# Antibody variants against an HTH arsR-type domain-containing protein

Target, an archaeal HTH arsR-type domain-containing protein: MLTLSFSTLPELARLLSLLGNEQRLAVLGAITVEEKYAREIAEELGISRPLAAIYLRQLEKLGLAEGASLTSDEPPYLRRYYRAVPFEVVLNLDVITSLKRSKDETG

Starting antibody Fv, numbered sequentially along its heavy (H:) and light (L:) chains: VH: QVQLVQSGAEVKKPGSSVKVSCKASGGSFSDYFIHWVRQAPGQGLEYLGYIPTEYGNANYNEKFKGRVTITADKSTSTAYMELSSLRSEDTAVYYCARSPIGKPGFYLDYWGQGTMVTVSS VL: DVVMTQSPLSLPVTLGQPASISCRSSQSLLGSFGNNYLYWFQQRPGQSPRRLIYKASDRASGVPDRFSGSGSGTDFTLKISRVEAEDVGVYYCMQSVKMPLTFGQGTKLEIK

All structures here are predicted, and the binding changes are computed from them rather than measured.

1. What does H:P52G do in CDR-H2? Prediction: a large loss. H:Pro52 rests against target Leu62, whereas the glycine design cannot be placed reliably on the target. Glycine probably gives up both a nonpolar contact and the stiffness proline lends the loop.

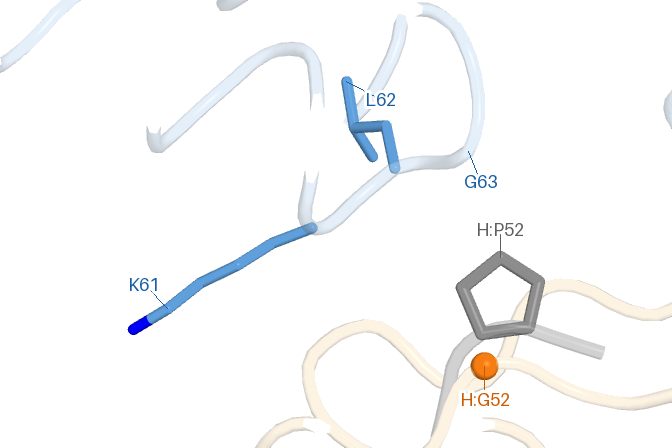
H:P52G near target Lys61, Leu62 and Gly63, with the old side chain gray, the new orange and target residues blue. Each close-up shows one of several predicted models, with close polar atoms joined by dashes; the discussion ignores those that don't recur across predictions.

2. How does a design with H:N57D, H:A58L and L:F33Y fare? Prediction: affinity is lower. In the parent sequence, H:Asn57 hydrogen-bonds to target Leu62's backbone, H:Ala58 pairs backbones with Ser5, and L:Phe33 touches a patch including Leu70 and Tyr81. The new pose is uncertain, and no single swap can be blamed.

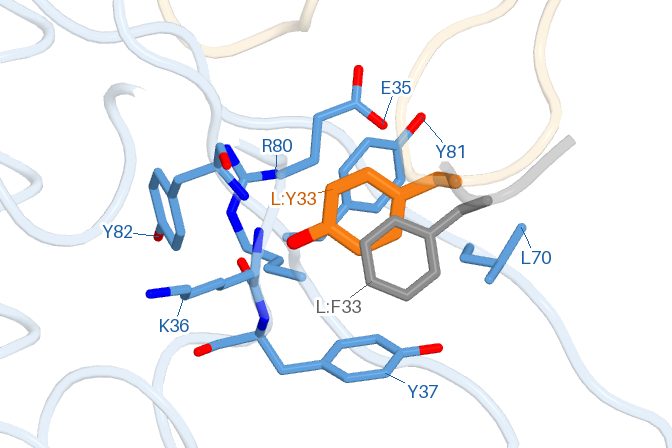
L:F33Y overlaid on the parent pose, near target Glu35, Leu70 and Tyr81.

3. What follows from L:M99I in CDR-L3? Prediction: the swap is harmful. L:Met99 lies against target Leu2 and shares a backbone hydrogen bond with Met1. Branched isoleucine may fit this chain end less easily than flexible methionine, though no dependable pose confirms it.

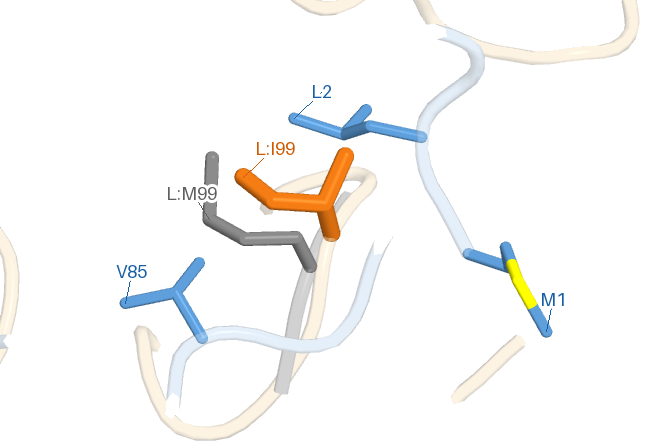
L:M99I overlaid on the parent pose, near target Met1, Leu2 and Val85.

4. What about H:F33Q with L:G31R? Prediction: binding diminishes sharply. H:Phe33 covers target Gly63, while L:Gly31 only grazes Glu35. Losing a ring that can lie flat on glycine is a plausible cause, but the swaps come together and the resulting pose is unclear.

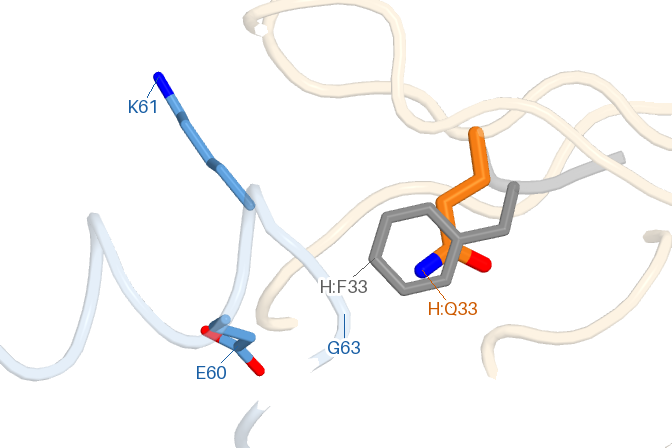
H:F33Q near target Glu60, Lys61 and Gly63.

5. How does H:K103G in CDR-H3 affect binding? Prediction: affinity is higher. Both residues merely brush target Gly67, so local contacts do not explain the result. Glycine may let the loop relax; elsewhere, L:Ser32 adds a hydrogen bond to target Glu35. This design becomes the parent sequence.

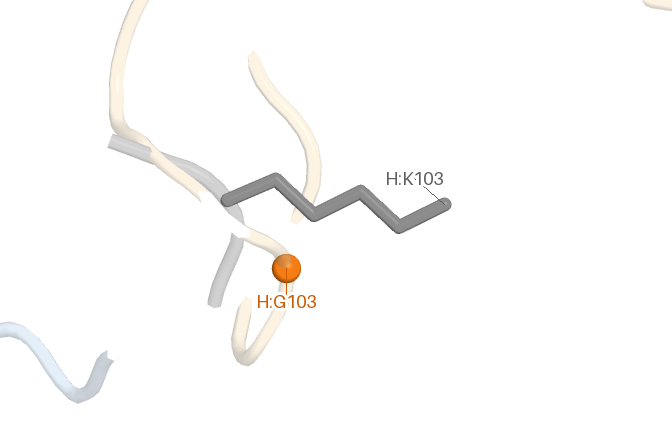
H:K103G, with no target residue near enough to draw.

6. What happens with H:P104L and H:F106R? Prediction: a gain. Where H:Pro104 skims target Ala68, leucine contacts Glu66 through Ala68, Tyr81 and Arg83, and pairs backbones with Gly67. Neither residue at H:106 holds a steady target contact. Leucine's reach may therefore matter more, although it is not tested alone and other contacts change too. Both swaps carry forward.

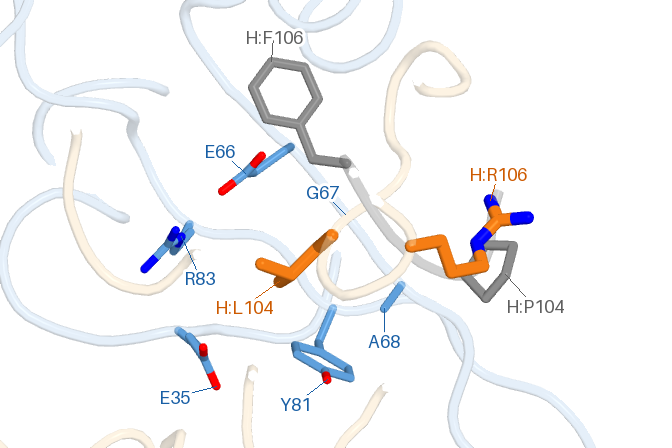
H:P104L and H:F106R near target Glu66, Gly67 and Tyr81, with the parent overlaid on the new pose.

7. What does L:N35L do in CDR-L1? Prediction: it diminishes binding. L:Asn35 hydrogen-bonds to target Tyr81, which leucine's side chain cannot do, and the bond from L:Tyr37 to Tyr81 also disappears. A polar group seems useful here as long as the pose keeps Tyr81 within reach.

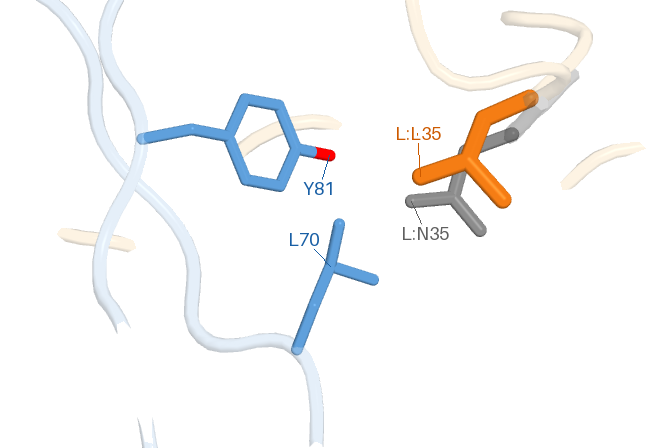
L:N35L near target Leu70 and Tyr81.

8. How do H:F33I, H:L104P and L:M99I act together? Prediction: affinity is much lower. H:Ile33 scarcely reaches target Gly63, where phenylalanine covers both it and Lys61. H:Pro104, lacking an amide hydrogen, loses the backbone bond to Gly67, and L:Ile99 lets go of Met1 and Leu2. A new salt bridge from H:Asp31 to target Lys61 apparently cannot compensate.

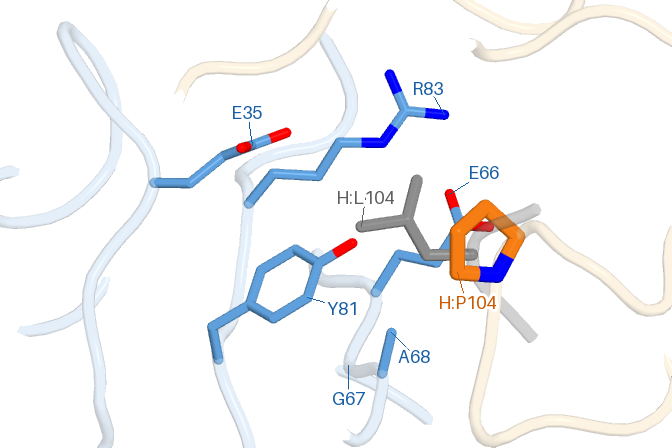
H:L104P near target Glu66, Gly67, Ala68 and Tyr81.

9. What is the effect of H:Y55Q? Prediction: it is very harmful. H:Tyr55 nestles among target Arg14, Leu18, Lys61 and Leu62. Glutamine hydrogen-bonds to Arg14 but packs only against Leu62. This helical patch of leucines and long charged side chains appears to favor a broad ring over a narrow amide.

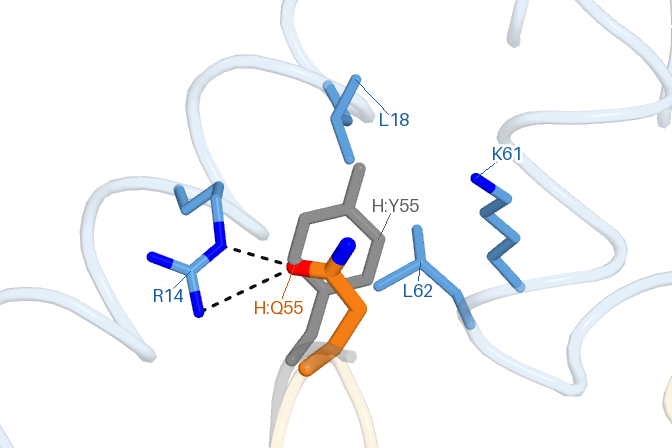
H:Y55Q among target Arg14, Leu18, Lys61 and Leu62.

10. What if H:N57P accompanies L:M99E? Prediction: a steep loss. No trustworthy pose emerges. Proline cannot reproduce asparagine's hydrogen bond to target Leu62, and glutamate would bring charge beside nonpolar Leu2, so either swap could contribute.

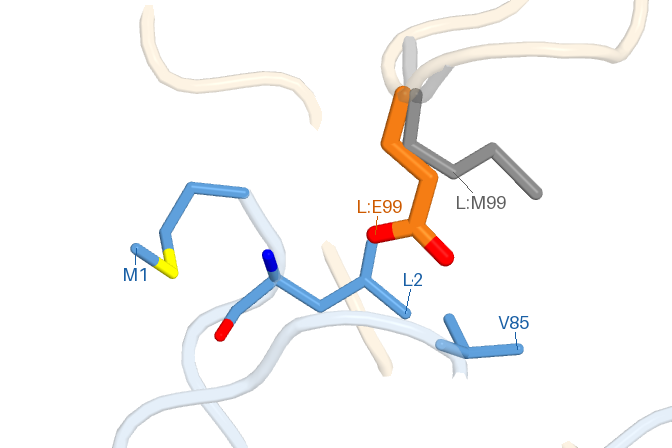
L:M99E overlaid on the parent pose, near target Met1, Leu2 and Val85.

11. How does H:G102Y fare? Prediction: affinity is far lower. H:Gly102 sits lightly against target Glu60, Glu66 through Ala68, and Arg80. Tyrosine instead contacts Arg57, Glu60 and Lys61, while H:Leu104 loses its hold on Glu66 and Gly67. The added bulk probably pries CDR-H3 from the target strand.

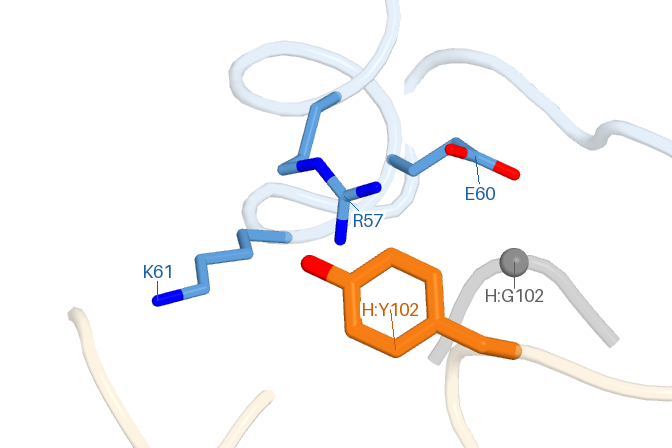
H:G102Y near target Arg57, Glu60 and Lys61, with the parent overlaid on the new pose.

12. What comes of H:N57M, H:I101N and L:G31N? Prediction: binding is greatly diminished. In the parent sequence, H:Asn57 bonds to target Leu62, H:Ile101 leans on Glu60 and Lys61, and L:Gly31 hardly meets Glu35. Losing that bond or nonpolar packing could matter, but the new geometry is too uncertain to tell.

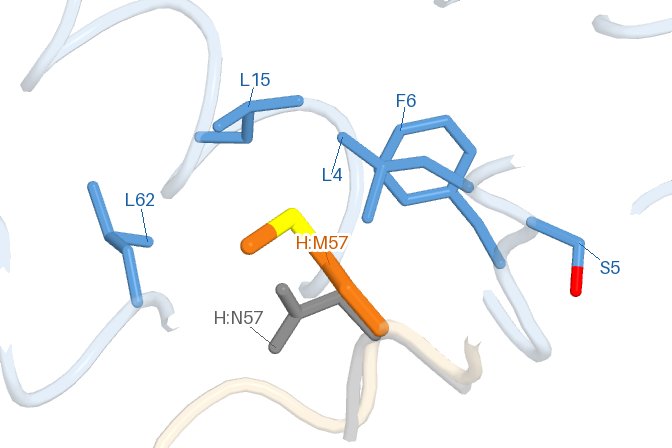
H:N57M near target Leu4, Phe6 and Leu62.

13. What do H:A58T, H:I101V and H:L104P do together? Prediction: they boost binding. H:Thr58 keeps the backbone pairing with target Ser5 and adds a bond through its hydroxyl. H:Val101 reaches Arg57 as well as Glu60 and Lys61, while H:Pro104 surrenders most of leucine's contacts. The pose shifts, linking H:Ser30 to target Lys61 and H:Asp31 to Arg57, which may offset that sacrifice. All three swaps carry forward.

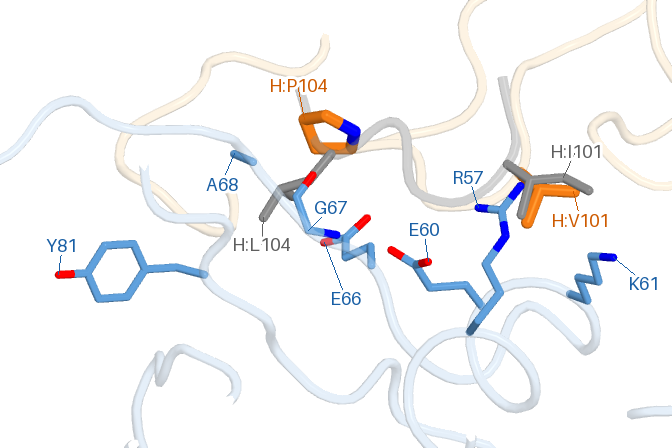
H:L104P and H:I101V near target Arg57, Lys61, Glu66 and Ala68.

14. How does a design with H:Y50F, H:R106F, L:S32G and L:N35L compare? Prediction: a gain. H:Phe50 settles against target Leu2, which tyrosine only grazes. H:Phe106 makes no lasting target contact, and L:Gly32 forfeits serine's bond to Glu66. Unlike in design 7, L:Asn35 has no bond to Tyr81 to lose, so leucine probably costs little. H:Asp31 also forms a salt bridge with target Lys61. The credit cannot be divided, and all four swaps enter the parent sequence.

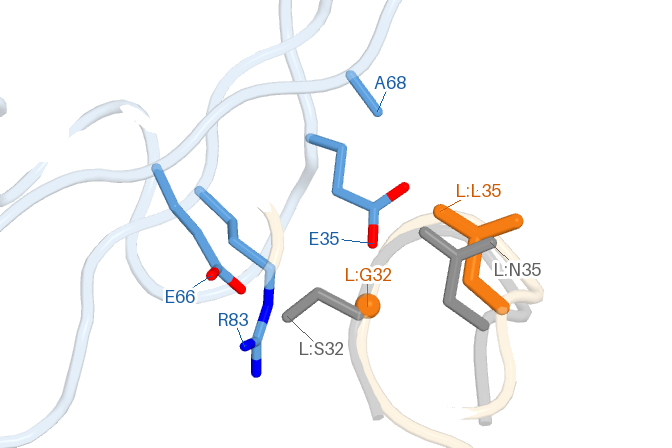
L:S32G and L:N35L near target Glu35, Glu66, Ala68 and Arg83.

15. What results from H:F33I with H:T58A? Prediction: the pair is very harmful. The pose moves, and H:Ile33 meets target Ile54 rather than Lys61 and Gly63. H:Ala58 leaves Ser5, and H:Glu54 loses its bonds to Arg14. Since alanine pairs with Ser5 in earlier designs, the missing ring is the likelier cause, though this is not isolated.

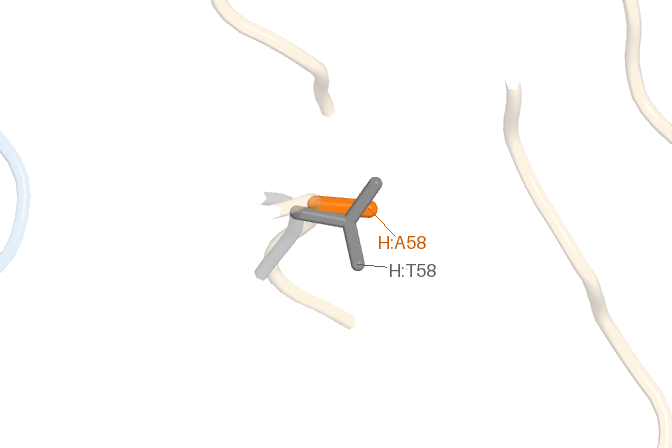
H:T58A with the parent overlaid on the new pose and no target residue near enough to draw.

16. What about H:S30Y, H:N59L and H:V101K? Prediction: a large loss. H:Tyr30 drops serine's hydrogen bond to target Lys61, and H:Leu59 trades a bond to Thr3's backbone for contact with Leu2. H:Lys101 puts positive charge beside Lys61, and the salt bridges of H:Asp31 vanish. Repulsion and missing polar bonds probably both contribute.

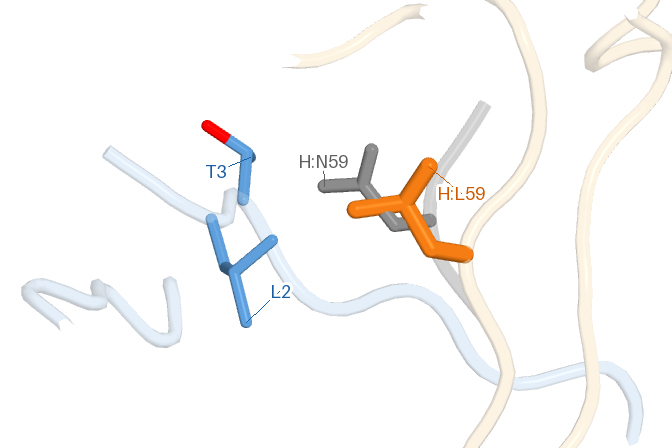
H:N59L near target Leu2 and Thr3.

Design 14 is the best overall, with much higher predicted affinity than the start. It carries H:Y50F, H:A58T, H:I101V, H:K103G, L:S32G and L:N35L.

Its sequence: VH: QVQLVQSGAEVKKPGSSVKVSCKASGGSFSDYFIHWVRQAPGQGLEYLGFIPTEYGNTNYNEKFKGRVTITADKSTSTAYMELSSLRSEDTAVYYCARSPVGGPGFYLDYWGQGTMVTVSS VL: DVVMTQSPLSLPVTLGQPASISCRSSQSLLGGFGLNYLYWFQQRPGQSPRRLIYKASDRASGVPDRFSGSGSGTDFTLKISRVEAEDVGVYYCMQSVKMPLTFGQGTKLEIK

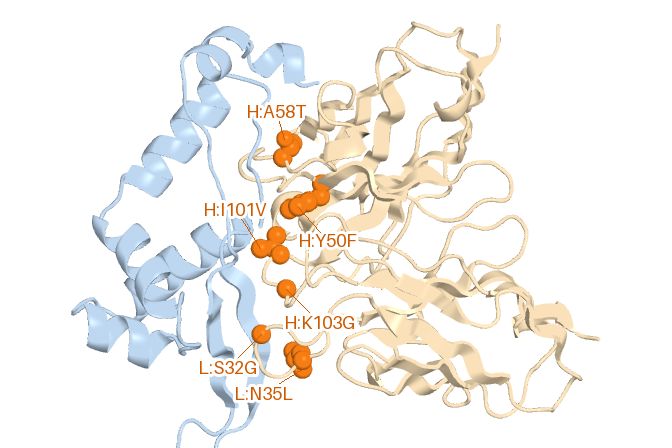
The final complex, with the target pale blue, the binder pale orange and side chains that differ from the start as orange spheres.

On the target's helices, the predictions favor rings: H:Tyr55 between Leu18 and Leu62, H:Pro52 against Leu62, and probably H:Phe33 over Gly63. Polar partners surround them, with acidic H:Asp31 and H:Glu54 meeting target Arg57, Lys61 and Arg14, and H:Ser30 bonding to Lys61. A compact nonpolar residue appears to suit H:101.

Near the target's N-terminus, the favored design uses small polar side chains, H:Asn57, H:Thr58 and H:Asn59, to bond to the backbones of Leu62, Ser5 and Thr3, while nonpolar H:Phe50 and L:Met99 cover Leu2. Along the strands, the predictions favor glycine at H:102 and H:103, with aromatic L:Phe33 and L:Tyr37 lying around target Glu66. Preferences at H:104 and L:35 seem to depend on the pose.

The predictions argue against bulk at H:102, removing the rings at H:52 or H:55, and isoleucine at L:99. Less certainly, because the evidence comes from combined swaps, they also discourage replacing H:Phe33 or H:Asn57 and placing positive charge beside target Lys61.